# Tuning an antibody against a THAP-type domain-containing protein

The target was a THAP-type domain-containing protein from Nitrospirota, possibly a single domain of it. Its site combined a strand and nearby loops with a helical surface bearing both hydrophobic and charged side chains.

Target sequence: MHDLTCLIKGCQARVYAPAGTHSICREHFLNFLTWRRRKGPQMFLKYAGMTMEERDPFVAEWANTIRVEEVPTAAVPKS

Starting antibody Fv: VH: QVQLQQSGAELMKPGASVKISCKATGYTSTMDPTEWVKQRPGHGLEWIGEIYPFENIIHYNEKFKGKATFTADKSSNTAYMQLSSLTSEDSAVYYCARVSYDYYKAVPYWGQGTSVTVSS VL: DIKMTQSPSSMYASLGERVTITCKASQDIGSALNWFQQKPGKSPKTLIYRTSNLADGVPSRFSGSGSGQDYSLTISSLEYEDMGIYYCLQSYNVPNTFGSGTKLEIK

The predicted pose of the binder on its target:
Amino acid sequence: MHDLTCLIKGCQARVYAPAGTHSICREHFLNFLTWRRRKGPQMFLKYAGMTMEERDPFVAEWANTIRVEEVPTAAVPKS
Amino acid sequence: QVQLQQSGAELMKPGASVKISCKATGYTSTMDPTEWVKQRPGHGLEWIGEIYPFENIIHYNEKFKGKATFTADKSSNTAYMQLSSLTSEDSAVYYCARVSYDYYKAVPYWGQGTSVTVSS
Amino acid sequence: DIKMTQSPSSMYASLGERVTITCKASQDIGSALNWFQQKPGKSPKTLIYRTSNLADGVPSRFSGSGSGQDYSLTISSLEYEDMGIYYCLQSYNVPNTFGSGTKLEIK
Repeated sequence: MHDLTCLIKGCQARVYAPAGTHSICREHFLNFLTWRRRKGPQMFLKYAGMTMEERDPFVAEWANTIRVEEVPTAAVPKS
Repeated sequence: QVQLQQSGAELMKPGASVKISCKATGYTSTMDPTEWVKQRPGHGLEWIGEIYPFENIIHYNEKFKGKATFTADKSSNTAYMQLSSLTSEDSAVYYCARVSYDYYKAVPYWGQGTSVTVSS
Repeated sequence: DIKMTQSPSSMYASLGERVTITCKASQDIGSALNWFQQKPGKSPKTLIYRTSNLADGVPSRFSGSGSGQDYSLTISSLEYEDMGIYYCLQSYNVPNTFGSGTKLEIK
């Protein structure tokens, strides 16, 4: 594990869980779980069986849905 | 509605092992993680750890590494905690709690507790 | 480990009184602070998650606030059924850690 911080840019929270070959904090981990659930139960189960490297494209797809460095809304920081 | 049913009270000898079960009903998802908590009189609540059965993620409080072991049976929506090498310090009520994925915001539902008594 | 300092450890209050219980974390916990109530002989019950979100079925007289290291739980008008022990829990970092509890008694 090379990352000591969350994969999401600007996030300084402690690493909680892997996300493919990267690491993410608890709040982003829960956000990623929600994103995978929206893809459906078959995708959720398929992802669980993947290697870390096989997961990376899905992690990247999810990470692109997270707004960073743009003019933000205040609603993001707490949820 | 959601209910967490824990296995019954256990009277155990020192040095033995015990396995506590926590079965969830009323959920539509079998993917939710389970939290484990210890309560002794005069010691409040202690977080033991958590298991995410589909992610294969387990976090232990370092204090309980080697003492507690988590497993889960996804098909029966049941989580387990085994306590090994029991001593009188392990006498407590043990709770499971389940965290719902349905909301980004996680709200635990609690089991009824399992009393473990380790006799001298 | 993040230490949670909960105050007071116990208190007496009258029916209808406004009650405030506080928790201070040893570091910023990003509003990942939860409140639980435990009545005698019962399992804990979730009151508040993520600082200020009221759990389903919890009366509106309960509220939570705070940020950074400082959080509070408020009961706007104490009722007899609110007697019990209250705990905070940070869920920001592993290990998650509880406050030591506040025993609330009705005088």

Numbering is sequential along each chain, and antibody residues are labelled heavy or light. All structures and effects on binding were computed, so they are plausible estimates rather than measurements. Each mutant was built on and compared with the best design so far, called the baseline.

## 1. Heavy E55Y

Heavy E55Y, in CDR-H2, was predicted to destabilize the complex. The glutamate had rested against target F29 and L33 while forming a salt bridge with target R36. Tyrosine could not be placed reliably, but losing the negative charge was a likely cost.

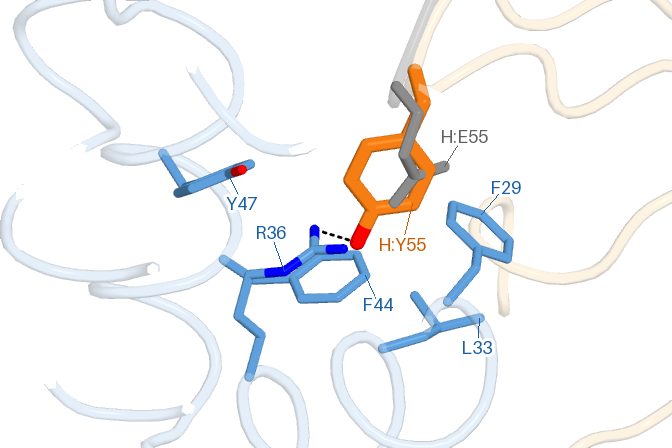
Heavy E55Y is shown with the old side chain in gray, the new one in orange, and target F29, L33, R36, F44 and Y47 in blue. Each close-up shows one of several predicted models, with close polar atoms joined by dashes; the text counts only contacts that most of the models share.

## 2. Heavy H59K

The CDR-H2 mutant heavy H59K was far inferior by the score. Histidine had lain against target Y16 and hydrogen-bonded to its backbone. No dependable pose emerged for lysine, whose flexible chain may be a poor substitute for a compact ring doing both jobs.

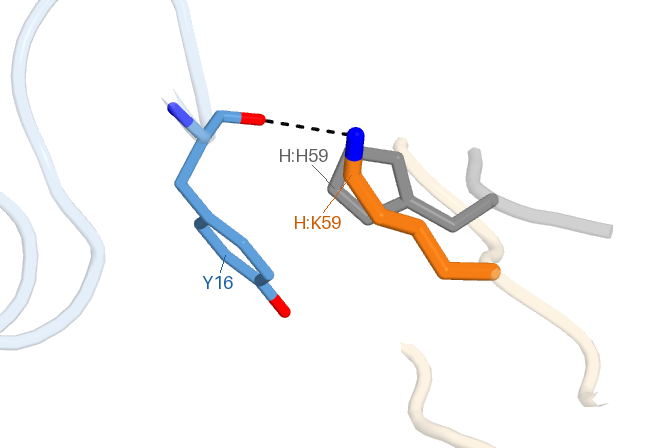
Heavy H59K is shown beside target Y16.

## 3. Light Y92E

Light Y92E, in CDR-L3, was inferior by the score. Tyrosine had covered target A13, a small nonpolar loop residue. The glutamate's position was uncertain, although a charged group would presumably suit that surface less well.

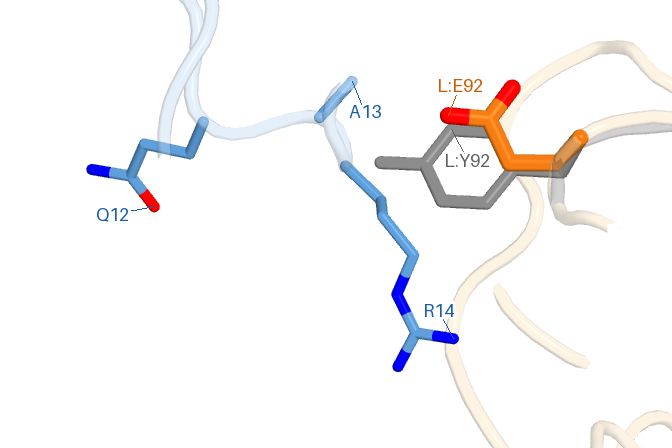
Light Y92E is overlaid on the earlier pose, with target Q12, A13 and R14.

## 4. Light S31R

The CDR-L1 swap light S31R left predicted stability about the same. The pose shifted, but neither serine nor arginine made a consistent target contact, so the added charge apparently found no partner. The swap was not kept.

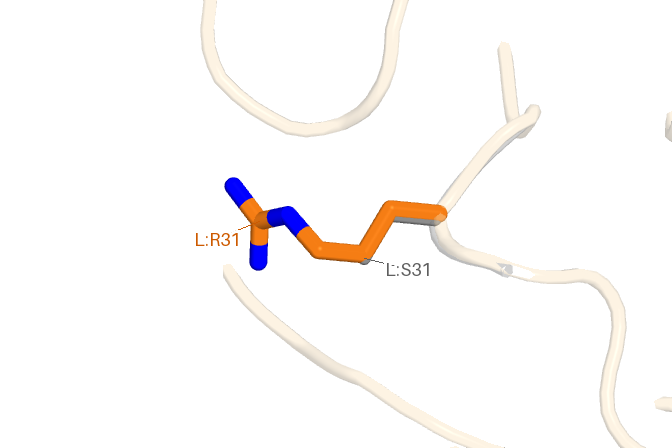
Light S31R is shown with the old binder laid onto the new pose and no target residue close enough to draw.

## 5. Light S91R

Light S91R, in CDR-L3, was about level with the baseline by the score and was not retained. Its hydrogen bond to target R26 survived a shift in pose, as a bond made through the backbone can. The swap also brought two positive charges together, with no evident net penalty.

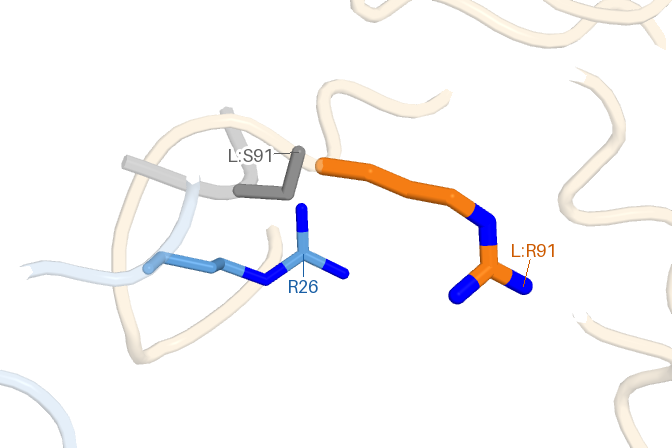
Light S91R appears next to target R26.

## 6. Heavy P108Y

Heavy P108Y, in CDR-H3, was predicted to stabilize the complex greatly and became the baseline. Neither residue steadily touched the target, and heavy Y52 lost its contact with target L33, so the contacts did not explain the gain. Replacing a rigid proline may have let the loop take a more suitable shape.

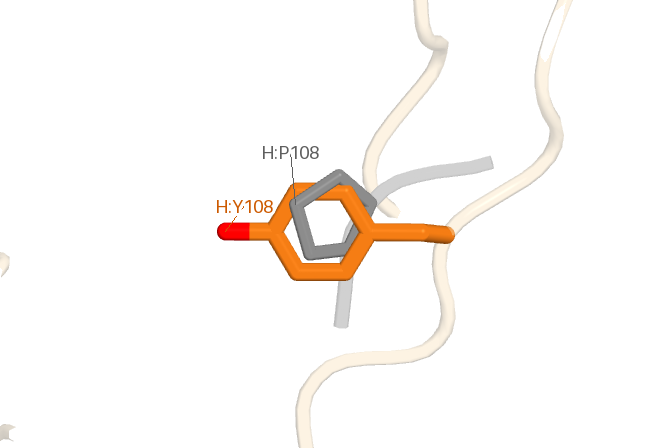
Heavy P108Y is shown with no target residue near enough to draw.

## 7. Heavy Y103F + light V94E

Heavy Y103F + light V94E, in CDR-H3 and CDR-L3, gave a mutant far inferior by the score. Heavy Y103 had contacted target N31, T34 and R38, with a backbone hydrogen bond to T34; phenylalanine kept only the R38 contact. Light E94 stayed against target Y16, as valine had, and added a backbone hydrogen bond to target R14. Either the reduced CDR-H3 contact or the new charge beside an aromatic ring could have been responsible.

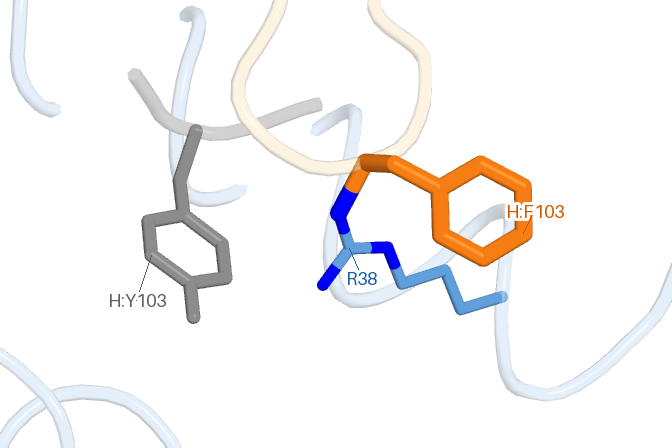
Heavy Y103F is shown with target R38, the old binder laid onto the new pose.

## 8. Heavy Y52L

The CDR-H2 swap heavy Y52L was predicted to destabilize the complex severely. Tyrosine had hydrogen-bonded to target Y16 and nestled against both Y16 and F29, whereas leucine reached only F29. In the shifted pose, heavy E50 gained packing against target Y16, but heavy M31 lost a backbone hydrogen bond to target R37. Leucine was probably too short to span strand and helix.

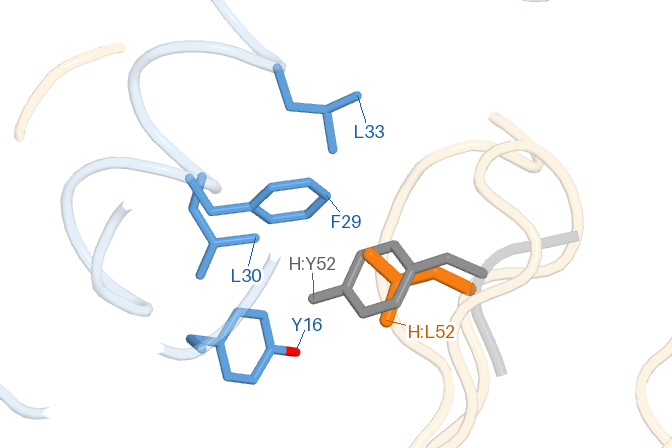
Heavy Y52L is shown among target Y16, F29, L30 and L33.

## 9. Heavy Y104E + light S91T

By the score, heavy Y104E + light S91T, in CDR-H3 and CDR-L3, was inferior. Heavy position 104 had no consistent contact before or after, and light T91 preserved serine's hydrogen bonds to target R26. Heavy Y101 even gained a backbone hydrogen bond to target R37. These contacts left the decline unexplained, and neither swap could be singled out.

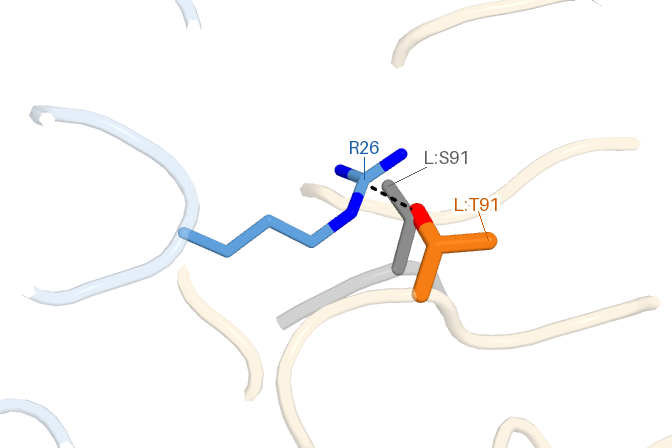
Light S91T is shown beside target R26.

## 10. Heavy Y52M

Heavy Y52M, in CDR-H2, was predicted to destabilize the complex. Methionine kept contact with target Y16 and F29 but gave up tyrosine's hydrogen bond. That longer reach may explain why it cost less than leucine.

As the pose moved, heavy E50 and I57 settled against target Y16, and a backbone hydrogen bond to target R37 passed from heavy M31 to heavy Y101. Heavy F54 left target L45, and light S91 lost its backbone bond to target R26.

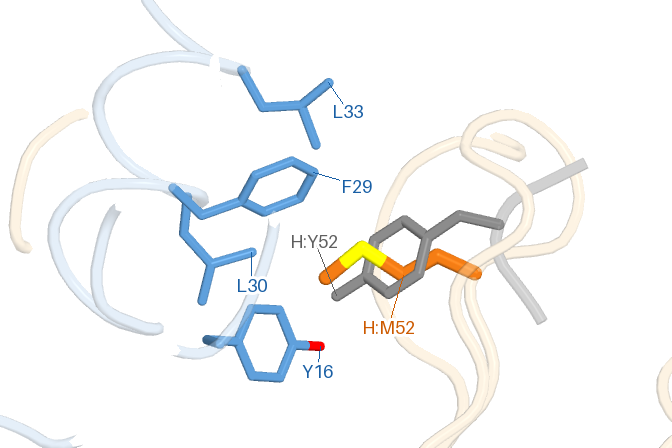
Heavy Y52M appears with target Y16, F29, L30 and L33.

## 11. Heavy P33F + heavy A106G

Heavy P33F + heavy A106G, in CDR-H1 and CDR-H3, was superior by the score, and both swaps entered the baseline. Proline had made no lasting contact, whereas phenylalanine lay across target F29, L30 and L33. Heavy position 106 had no steady partner in either form.

The pose shifted, bringing heavy T30 against target F44 and heavy M31 against target L33 and R37. Target R37 lost its hydrogen bond with the heavy M31 backbone and its salt bridge with heavy D32, and heavy Y52 no longer hydrogen-bonded to target Y16. Covering the hydrophobic helix face plausibly outweighed these losses, but glycine's flexibility may also have contributed, since neither swap was tested alone.

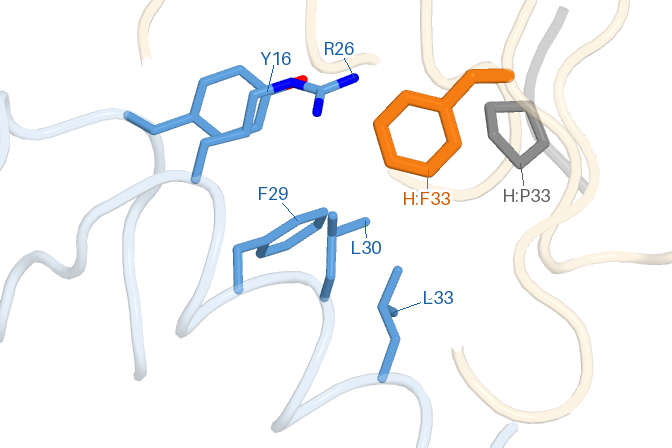
Heavy P33F is shown with target Y16, R26, F29, L30 and L33.

## 12. Light S91Y

For light S91Y, in CDR-L3, the prediction was a strongly destabilized complex. The backbone bond to target R26 persisted, but heavy Y104 lost a hydrogen bond to target E27, and light D1 lost its salt bridge to target R14. Because arginine had been tolerated here, size alone was an unlikely cause. The rigid ring may have fitted poorly, or the newer baseline may have left less room.

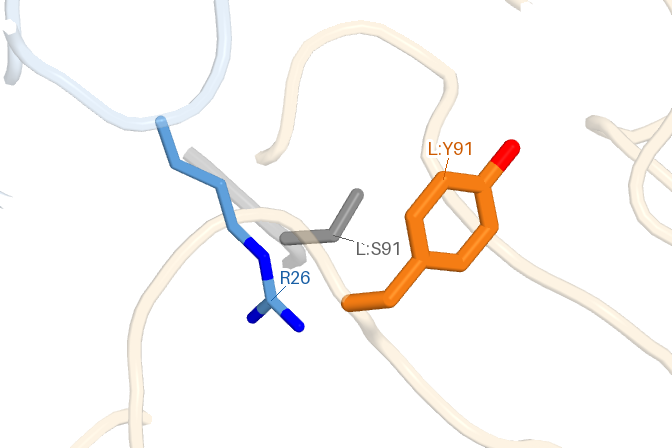
Light S91Y is shown next to target R26.

## 13. Heavy Y52R

Heavy Y52R, in CDR-H2, was far inferior by the score. Like tyrosine, arginine lay against target F29 and L33, but it put a positive charge near target R36. Heavy F33 also lost contact with target L33, as did heavy I57 with target A17. Repulsion and disturbed packing were plausible causes.

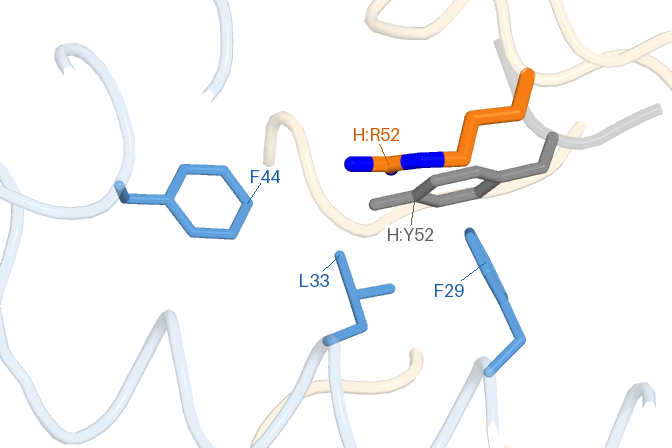
Heavy Y52R appears with target F29, L33 and F44.

## 14. Heavy E50Q + heavy D102T

Together, heavy E50Q + heavy D102T, in CDR-H2 and CDR-H3, were predicted to destabilize the complex greatly. Heavy E50 had packed against and hydrogen-bonded to target Y16 while forming a salt bridge with target R26; heavy D102 had only grazed target R37. Neither replacement could be positioned with confidence. Removing negative charges near arginines probably hurt, although each swap's share was unknown.

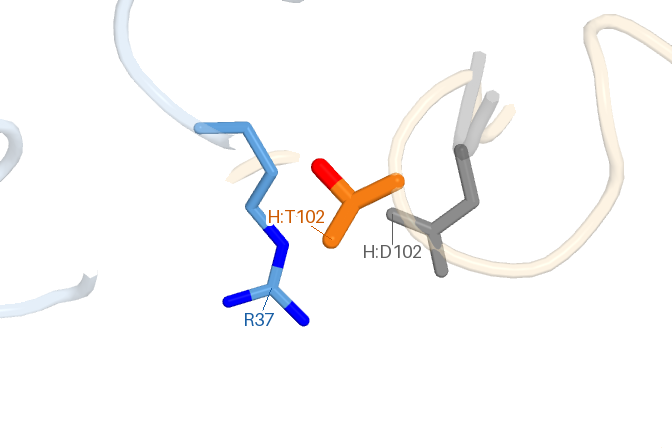
Heavy D102T is overlaid on the earlier pose beside target R37.

## 15. Light N53Y

Light N53Y, in CDR-L2, made little difference by the score and was not kept. Asparagine had just brushed target V76, and tyrosine found no steady partner, suggesting a peripheral position. Heavy M31 lost contact with target F44 at no apparent cost.

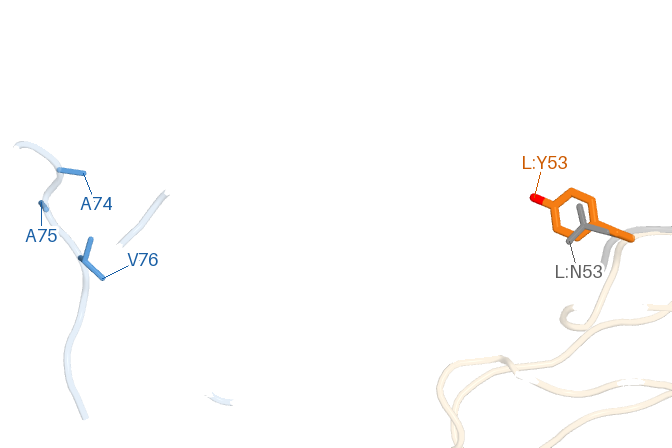
Light N53Y is shown near target A74, A75 and V76.

## 16. Light A32I

The CDR-L1 mutant light A32I was inferior by the score. Isoleucine pressed against target E27, which alanine had scarcely reached, and light N96 gained a hydrogen bond to target R26. However, heavy E35 lost its salt bridge to that arginine, and heavy M31 and I57 parted from target F44 and A17, respectively. The added local contact seemed to come at the heavy chain's expense.

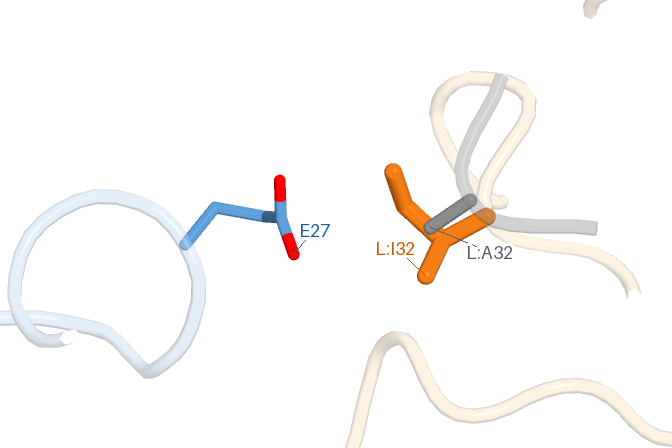
Light A32I is shown beside target E27.

## 17. Heavy Y103Q + light V94L

Heavy Y103Q + light V94L, in CDR-H3 and CDR-L3, was predicted to destabilize the complex. Glutamine gave up tyrosine's faint contact with target P77, while leucine preserved valine's backbone bond to target R14 and its packing against target Y16. Elsewhere, heavy I57 left target Y16 and A17, and the salt bridge from light D1 to target R14 disappeared. The larger leucine may have disturbed its neighbours along the strand, but its effect was not isolated.

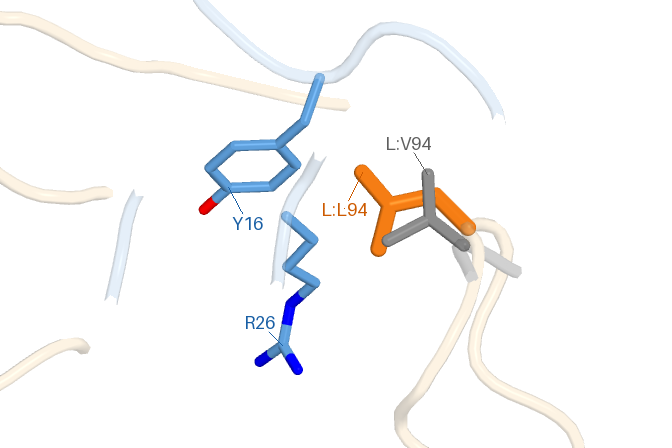
Light V94L appears with target Y16 and R26.

## 18. Heavy E50V

The CDR-H2 swap heavy E50V was far inferior by the score. Valine only skimmed target Y16 and lacked both glutamate's hydrogen bond to it and the salt bridge to target R26. The pose shifted, breaking the salt bridges from heavy E35 to target R26 and from light D1 to target R14, and separating light Y92 from target A13. This single swap supported the inference that heavy E50 anchored the interface.

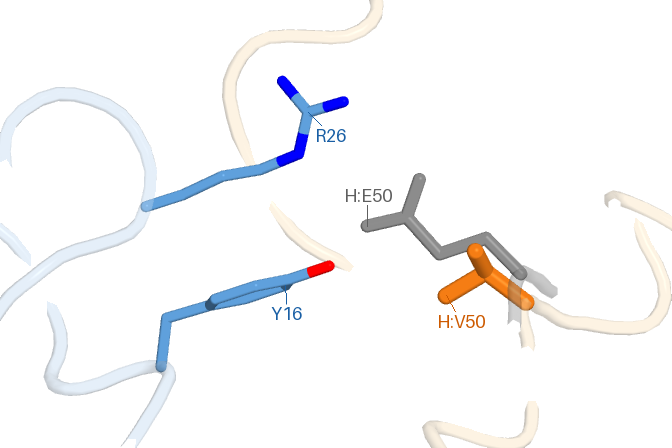
Heavy E50V is shown with target Y16 and R26.

## The resulting design and the target's preferences

The best design carried heavy P33F + heavy A106G + heavy P108Y and was far superior to the start by the score. Its interface was predicted with moderate confidence.

Final sequence: VH: QVQLQQSGAELMKPGASVKISCKATGYTSTMDFTEWVKQRPGHGLEWIGEIYPFENIIHYNEKFKGKATFTADKSSNTAYMQLSSLTSEDSAVYYCARVSYDYYKGVYYWGQGTSVTVSS VL: DIKMTQSPSSMYASLGERVTITCKASQDIGSALNWFQQKPGKSPKTLIYRTSNLADGVPSRFSGSGSGQDYSLTISSLEYEDMGIYYCLQSYNVPNTFGSGTKLEIK

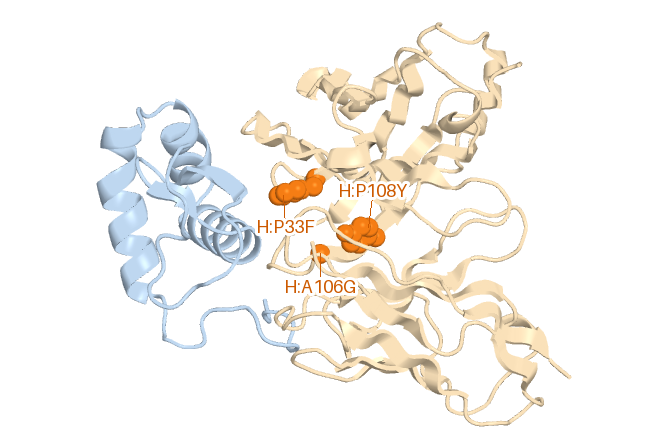
The whole final complex is shown with the target in pale blue, the binder in pale orange and the side chains that differ from the start as orange spheres.

The predictions favored aromatic cover for the hydrophobic helix face at target F29, L30 and L33, supplied by heavy F33 and Y52, while heavy T30, M31 and F54 extended the interface to the patch at target F44 and L45. They also favored tyrosine over proline at heavy 108, despite its lack of steady target contact. Heavy F33 and G106 were supported only as a pair.

Around that face, the favored design matched arginines with acids: heavy E35 and E50 with target R26, heavy E55 with target R36, and light D1 with target R14. Heavy E50, I57 and H59 and light V94 surrounded target Y16. Light Y92 covered target A13, while heavy Y104 and light R50 engaged target E27.

The predictions argued against removing the acids at heavy 50 and 55, or replacing the rings at heavy 52, heavy 59 and light 92 with the nonaromatic side chains tried. They also disfavored tyrosine at light 91 and isoleucine at light 32, where local contacts survived or grew while others were lost across the interface.